# Fitting a minibinder around an arginine on a Hyphomonas protein

An arginine sits in a surface loop of a methyltransferase domain-containing protein from Hyphomonas, and our 90-residue starting minibinder met it with both backbone hydrogen bonds and aromatic side chains. The structures and binding effects described here came from computer predictions, and none was measured.

Target sequence: MTDAQYREECPICGGTSFGKGPGERLAVSGRNPRCESCNSLERHRAIRSFFLSLPRQALAPLKVLQFSSDRCVEPAWFSEFEVSVYGSSNSLDLQKIDRPTRAYDLVLCNHVLEHVAYDNSALHELIRVQSNNGGCFLTVPDPMRRPTTVDWGYPDETKHGHYREYGADIEELFARHLDGAYIYKTSLSDPVTLTPDVAFLLLREPIESNAVFSDISAQRI

Starting binder: MRRDVDDLDDDDKRRVIRWARMFFGDDDFDDELSDELWEKFLAFLRQKQRDRDFDDDFDDDELFELFLQFLAESMGFSPDFIEALRRARR

In silico complex, binder last:
């Protein structure tokens, strides 16, 4: 990699000033990871860049449910956009989403799965609420960092209320609980730090028939 | 209870930081970033007060709306996103 490949502007807000992350953290590259204008980190920008690469006309008709308040996407890109914010009146339980079956064309579940007690129930719900040709875009913290998930089984306050740290074996969780679904892995990259990441696409139908994801580079898992 | 910007206390700070953690994600928010956000928000409130954009004092609901304005004006949240966040709280 060369310095010529690093972008100077945050893809979320256009800001050009970056500082250290939480706990004085630097990106893997040694660059400052936190946009000082919008507070975005590597994962937010990587997801944003992924969606910026998609044709806007593919996004425009979608009814979207997002389980976080991050700015990885913009509501104006979609026909409908709903946010579930923890501790609010619209705080949906991922393990039993109080919404109809097939209600959404796209479900965004970014860094949420690690916060629930029963991730198997959550995964079933994420499929259930998708329309027939819908999809779920799912990320968890750095699952490729370790081979095996460590699950302590309770919400550890010293770890931000997480129940577990997912490893690369998260693919086995999908296989165990989402039989009959079409599961894909795609690469993400933060253009500011070139930090790599991964996202999982949990689909009801093969990716080739998906109006949003059919042209992306993804590996079926 | 109604307050002036100069009368905001540790309880007000905790409330605003709780809203921030709710909207930015608890995983991404340590004590140093919390203090930084709080100072930025106070600077925003003082600027609004100098520009006479709000009453000299305010209640908790008005403070929340000022926080949403801060997100829009200082952190670049779109109007549609601010409305989505407002709906999520109500």
């Amino acid at each position: 990699m060369t310095d010529a490949q690093y972008r100077e502007e945050c893809p979320i807000c256009g800001g050009t000033s970056f500082g250290k992350g939480p706990g004085e953290r630097l990106a893997v590259s040694g660059r400052n990871p936190r946009c000082e204008s919008c507070n975005s980190l590597e994962r937010h920008r990587a997801i944003r860049s992924f969606f910026l690469s998609l044709p806007r006309q593919a996004l425009a008709p979608l009814k979207v449910l997002q389980f976080s308040s991050d700015r990885c996407v913009e509501p104006a890109w979609f026909s409908e956009f709903e946010v579930s914010v923890y501790g609010s009146s619209n705080s949906l339980d991922l393990q039993k989403i109080d919404r109809p079956t097939r209600a959404y064309d796209l479900v965004l579940c970014n860094h949420v799965l690690e916060h629930v007690a029963y991730d198997n129930s959550a995964l079933h719900e994420l499929i259930r609420v998708q329309s027939n040709n819908g999809g779920c875009f799912l990320t968890v913290p750095d699952p490729m960092r370790r081979p095996t998930t460590v699950d302590w089984g309770y919400p550890d306050e010293t770890k931000h209320g997480h129940y577990r740290e997912y490893g690369a074996d998260i693919e086995e969780l999908f296989a165990r609980h989402l039989d009959g679904a079409y599961i894909y892995k795609t690469s993400l990259s933060d253009p500011v730090t070139l930090t790599p990441d991964v996202a999982f696409l949990l689909l009801r139908e093969p990716i080739e028939s998906n109006a949003v994801f059919s042209d992306i580079s993804a590996q079926r898992i | 209870m109604r307050r002036d910007v100069d009368d905001l206390d540790d309880d007000d700070k905790r409330r605003v930081i709780r809203w921030a953690r709710m909207f930015f994600g608890d995983d991404d928010f340590d004590d140093e970033l919390s203090d930084e956000l709080w100072e930025k928000f106070l600077a925003f409130l003082r600027q609004k007060q100098r520009d006479r954009d709000f009453d000299d004092d305010f209640d908790d609901d008005e403070l929340f709306e000022l926080f949403l304005q801060f997100l829009a004006e200082s952190m670049g949240f779109s109007p549609d996103f601010i409305e989505a966040l407002r709906r999520a709280r109500r």

That arginine was the target's R71. The binder's fourth helix lay beside it, while an acidic binder loop reached toward the target's R43 and H162. Each variant was built on and compared with the best design so far, called the reference. All substitutions were in the binder.

## D80Y and F81Q

In the fourth helix, D80 leaned on the target's P75, and F81 lay against the target's S69, D70, R71 and P75. With D80Y and F81Q, the binder was predicted to grip far worse. No reliable bound structure emerged. Losing the phenyl ring was a plausible cause, though the two substitutions could not be separated.

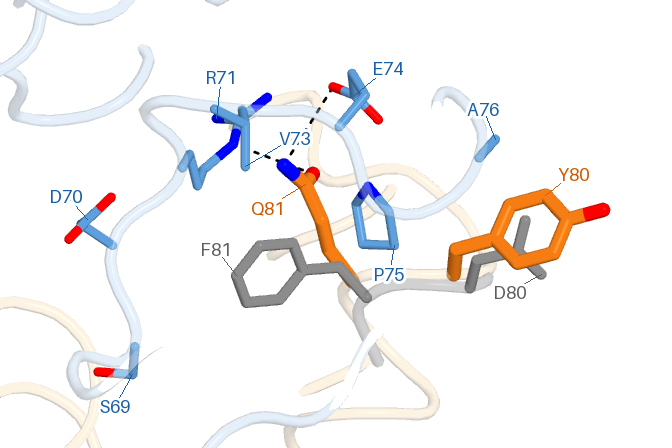
F81Q and D80Y near the target's S69, R71 and P75, with old side chains gray, new ones orange and target residues blue. The close-ups each come from a single predicted structure, whose polar contacts are dashed; the text follows the consensus of the predictions, so the two can differ.

## D80E, A84D and R90Y

D80 touched the target's P75, A84 touched the target's F81, and the terminal R90 grazed the target's S89. Introducing D80E, A84D and R90Y sharply lowered predicted affinity, leaving the binder's placement uncertain. An aspartate against a phenyl ring could be costly, but it was not tested alone.

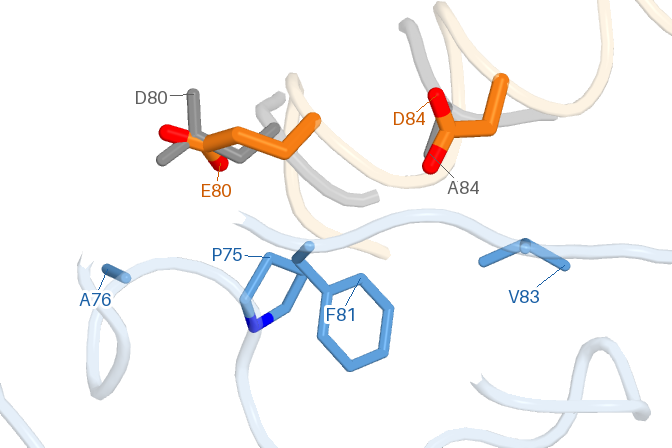
A84D and D80E beside the target's P75, A76, F81 and V83.

## D26E and R87M

The loop residue D26 only brushed the target's H160, as R87 in helix 4 did the target's F81 and S89. What D26E and R87M did to predicted binding was essentially nothing. E26 stayed marginal and M87 found no lasting partner, suggesting that neither original side chain contributed much. The reference stayed.

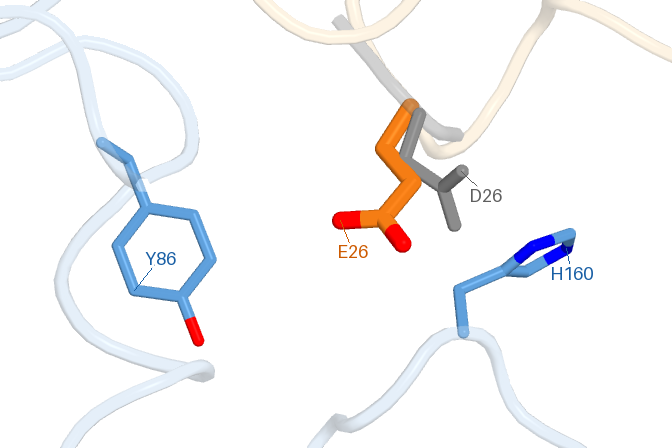
D26E with the target's Y86 and H160.

## F81Y

This substitution added a hydroxyl to the ring nestled between the target's S69, D70, R71 and P75. Binding-wise, the variant was predicted to be severely impaired, with no trustworthy placement. The hydroxyl may have crowded the site or been buried without a hydrogen-bond partner.

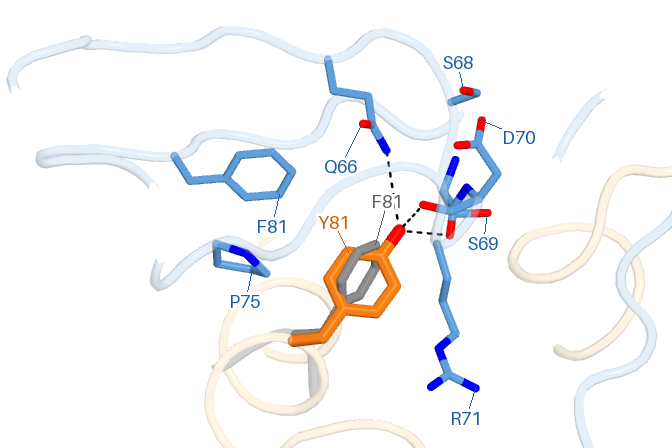
F81Y among the target's Q66, S69, D70, R71 and P75.

## L85F

L85, in helix 4, made glancing contact with the target's S69 and V85. L85F yielded a binder expected to grip less firmly than the reference. The ring pressed against both residues, but the binder's F23 lost the target's V85, and the E36 residues of binder and target drew close. The extra bulk may have disturbed an existing fit.

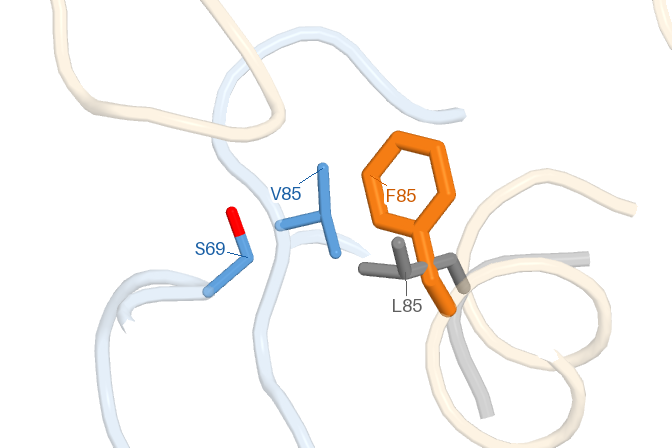
L85F beside the target's S69 and V85.

## F77R

F77, in the loop before helix 4, rested against the target's R71. With F77R, the modelled grip was far worse, and the complex could not be placed with confidence. An aromatic face suits an arginine neighbor, so replacing it with another positive charge probably traded favorable packing for repulsion.

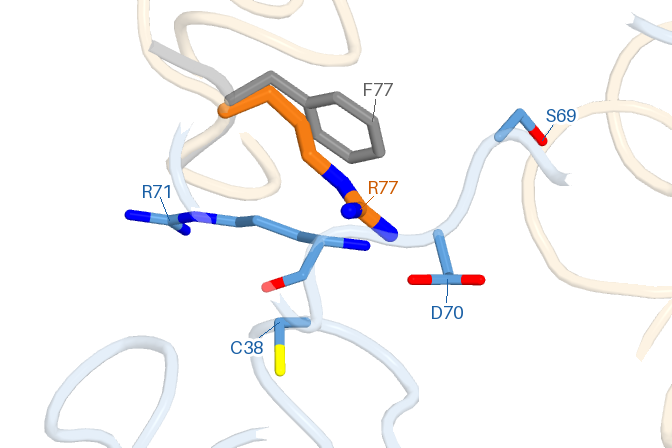
F77R near the target's C38, S69, D70 and R71.

## M22N, E36P and A88P

M22 in helix 1 touched the target's V85 and Y86 and made a backbone hydrogen bond to S69. E36 in helix 2 formed a salt bridge with the target's R34, and A88 in helix 4 touched the target's V85 and bonded through its backbone to S88, S89 and N90. Introducing M22N, E36P and A88P greatly lowered predicted affinity, and no dependable complex remained. Proline lacks a backbone NH and disrupts helices, making both prolines suspects.

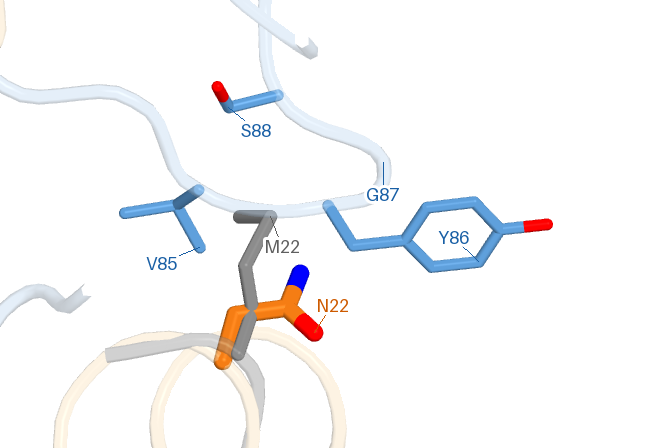
M22N with the target's V85, Y86, G87 and S88.

## F81W

Here the phenylalanine against the target's S69, D70, R71 and P75 became tryptophan. What this did to predicted binding was improve it, and the variant became the reference. W81 kept those neighbors, reached the target's E74, F81 and V83, and hydrogen-bonded to the backbone of V73. The indole probably filled the site more completely, while its NH, placed differently from tyrosine's hydroxyl, could find a partner.

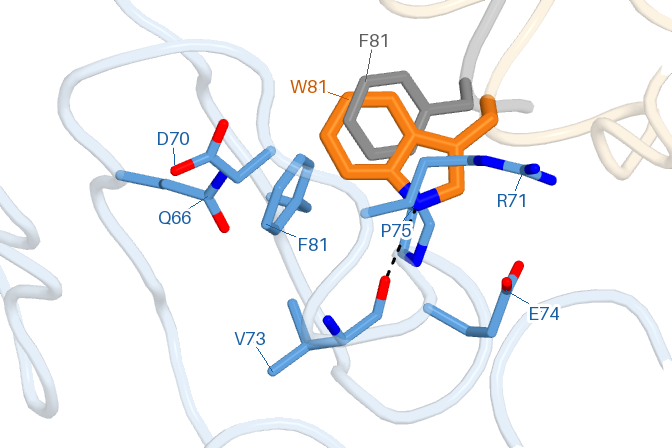
F81W among the target's R71, V73, E74, P75 and F81.

## D28L, L33F and M75T

The loop residue D28 touched the target's L41 and paired with R43. L33 in helix 2 lay on the target's P22 and R34, and M75 in helix 3 on its C38. Binding-wise, the D28L, L33F and M75T variant was predicted to be impaired. L28 gained packing but could not keep the salt bridge, F33 shifted to the target's N39, and T75 kept only a backbone bond to R71. The binder's D27 and E36 also lost polar contacts, which the new packing apparently did not repay.

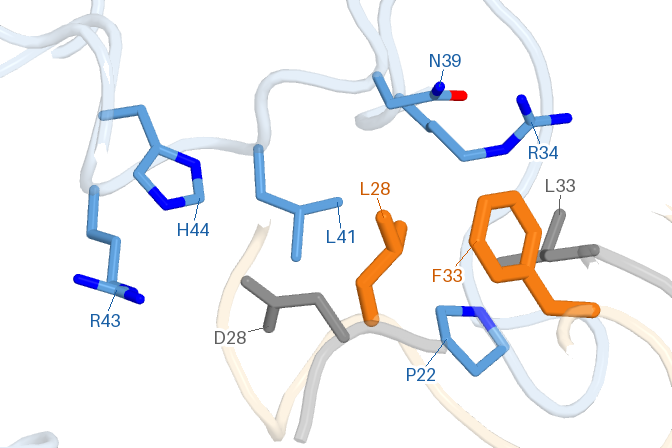
D28L and L33F near the target's P22, R34, N39, L41 and R43.

## R90Y

The binder's last residue barely reached the target's S89. R90Y yielded a binder predicted to grip about as firmly as the reference, and was not kept. Y90 settled against the target's S88, but a contact at a presumably mobile chain end may be worth little.

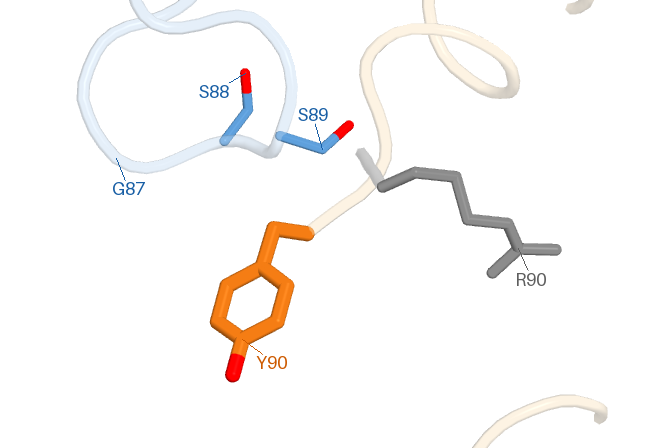
R90Y near the target's G87, S88 and S89, with the old binder laid onto the new pose.

## M22Q, F24M and E32K

In helix 1, M22 now touched the target's V85 and S88, while F24 skimmed its C38 and D70. In helix 2, E32 sat near the like-charged E24 of the target. With M22Q, F24M and E32K, the binder was predicted to grip better, and all three were carried forward. Q22 stayed on the target's V85 and hydrogen-bonded to the backbone of Y86 and G87, M24 met N39, and K32 formed a salt bridge with E24. Turning repulsion into attraction likely helped, but no substitution could be credited alone.

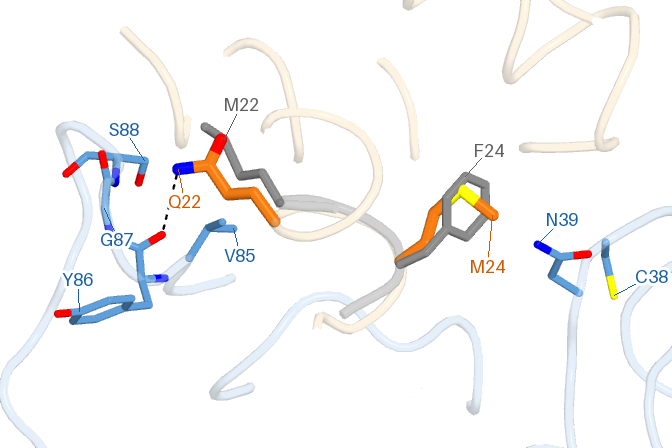
M22Q and F24M with the target's C38, N39, V85, Y86 and G87.

## G76R and A88M

The loop residue G76 offered just a backbone hydrogen bond to the target's R71, while A88 touched the target's V85 and bonded to its S88–N90 loop. Introducing G76R and A88M raised predicted affinity, giving a new reference. R76 kept the bond to R71, lay against the target's C13 and hydrogen-bonded to its backbone. M88 spread over the target's V83, V85, S88 and N90, still bonded to S89. Either longer side chain, or both, may have helped by covering more surface.

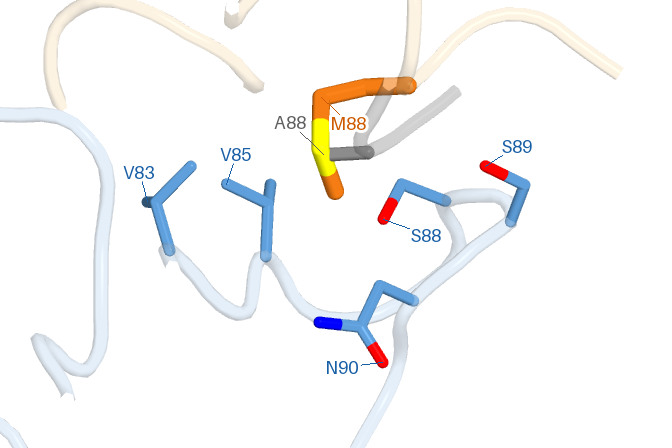
A88M beside the target's V83, V85, S88, S89 and N90.

## R76G, W81N and M88L

These substitutions replaced the arginine on the target's C13, the tryptophan between its R71 and F81, and the methionine over its V83 and V85. What the variant did to predicted binding was reduce it. G76 lost C13 and N81 only skirted the tryptophan's site, while L88 kept most of methionine's neighbors. That pointed toward positions 76 and 81, without isolating either.

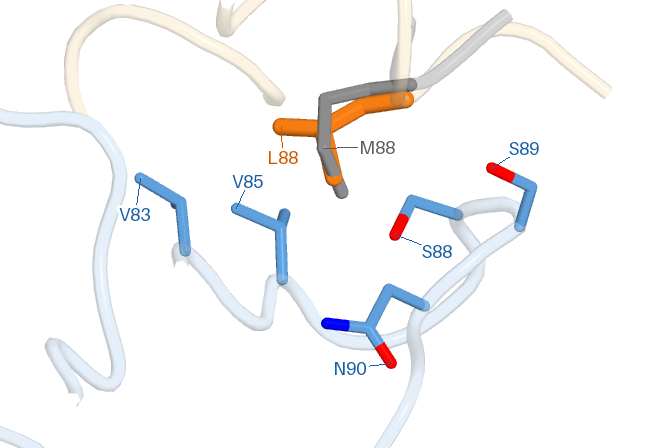
M88L with the target's V83, V85, S88, S89 and N90.

## S78G

S78, in the loop leading into helix 4, hydrogen-bonded to the target's E74. Binding-wise, S78G was predicted to be impaired. Glycine lost that bond and merely brushed the target's R71. The missing hydroxyl was the simplest explanation, though a looser loop may have contributed.

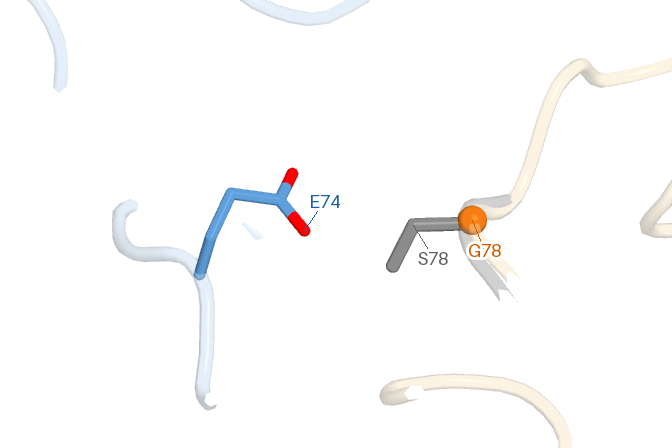
S78G beside the target's E74.

## Q22E and D30Y

Q22 touched the target's V85 and bonded to the backbone of Y86, while the loop residue D30 lay on the target's P22 and bonded to the backbone of G23. Q22E with D30Y yielded a binder expected to grip far less firmly. E22 shifted to the target's S69 and S88, Y30 made no stable contact, and the binder's D28 lost its salt bridge to R43. Glutamate cannot donate hydrogen bonds as glutamine does, and tyrosine may have unseated the loop.

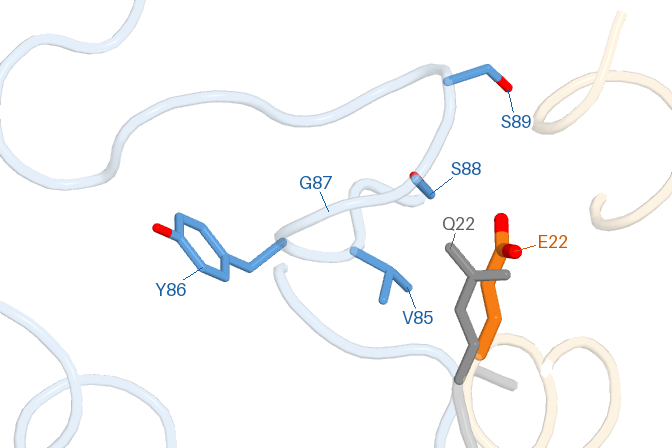
Q22E near the target's V85, Y86, G87, S88 and S89.

## D27H, D30I and D80V

The loop residue D27 touched the target's H160 and hydrogen-bonded to H162, despite lying near the acidic E114. D30 held the target's P22 and G23, and D80 its P75. With D27H, D30I and D80V, the modelled grip was far worse. V80 stayed on P75, but H27 and I30 had no persistent partners, and the binder's D28 again lost R43. The loop's aspartates seemed to support one another.

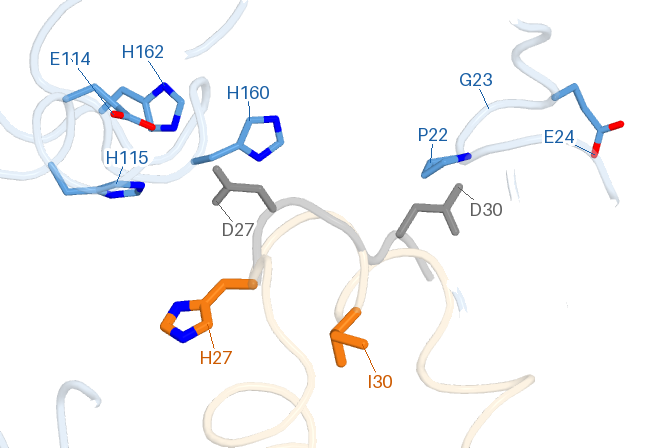
D27H and D30I near the target's P22, G23, E114, H160 and H162.

## W81I

W81 contacted the target's S69, R71, P75, F81 and V83 and bonded to the backbone of V73. Introducing W81I lowered predicted affinity. Of those neighbors, isoleucine retained only S69 and P75. Hydrophobicity alone seemed insufficient, as the branched side chain lacked the indole's reach and NH.

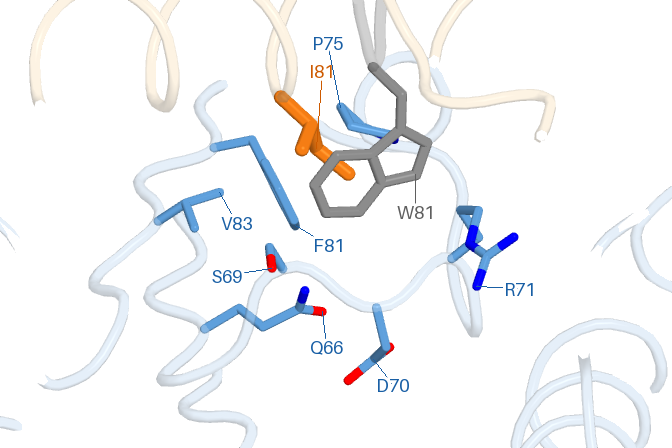
W81I among the target's S69, R71, P75, F81 and V83.

## What this target wants from a binder

The best design carried M22Q, F24M, E32K, G76R, F81W and A88M, and was predicted to bind far better than the start, with a confidently modelled interface.

Final binder: MRRDVDDLDDDDKRRVIRWARQFMGDDDFDDKLSDELWEKFLAFLRQKQRDRDFDDDFDDDELFELFLQFLAESMRFSPDWIEALRRMRR

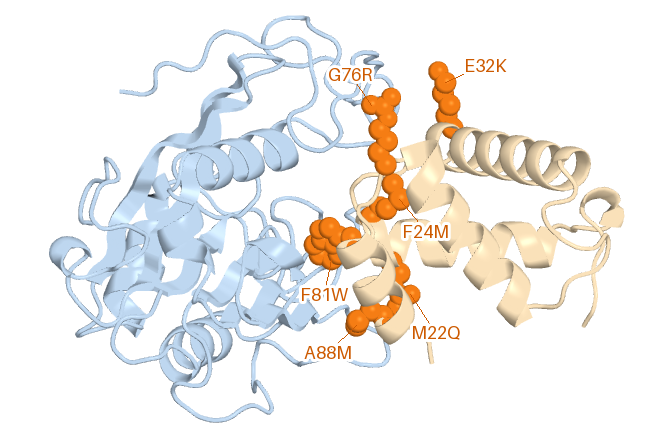
The final complex, with the target pale blue, the binder pale orange and the side chains that differ from the start as orange spheres.

The predictions favored aromatic side chains around the target's R71: phenylalanine at binder position 77 and tryptophan at 81, the only substitution that helped when tested alone. They also favored serine at 78, facing the target's E74.

Elsewhere, the support came from grouped substitutions. The models preferred binder aspartates at 27, 28 and 30, facing the target's H162, R43 and G23, and lysine at 32 opposite the target's E24. Glutamine at 22 and arginine at 76 reached the target's backbone, while methionines at 24 and 88 added packing. Binder positions 26, 87 and 90 tolerated the changes tried.

The predictions argued against tyrosine or smaller side chains at 81, arginine at 77, phenylalanine at 85 and, less directly, prolines in the contacting helices or hydrophobic replacements for the loop's aspartates.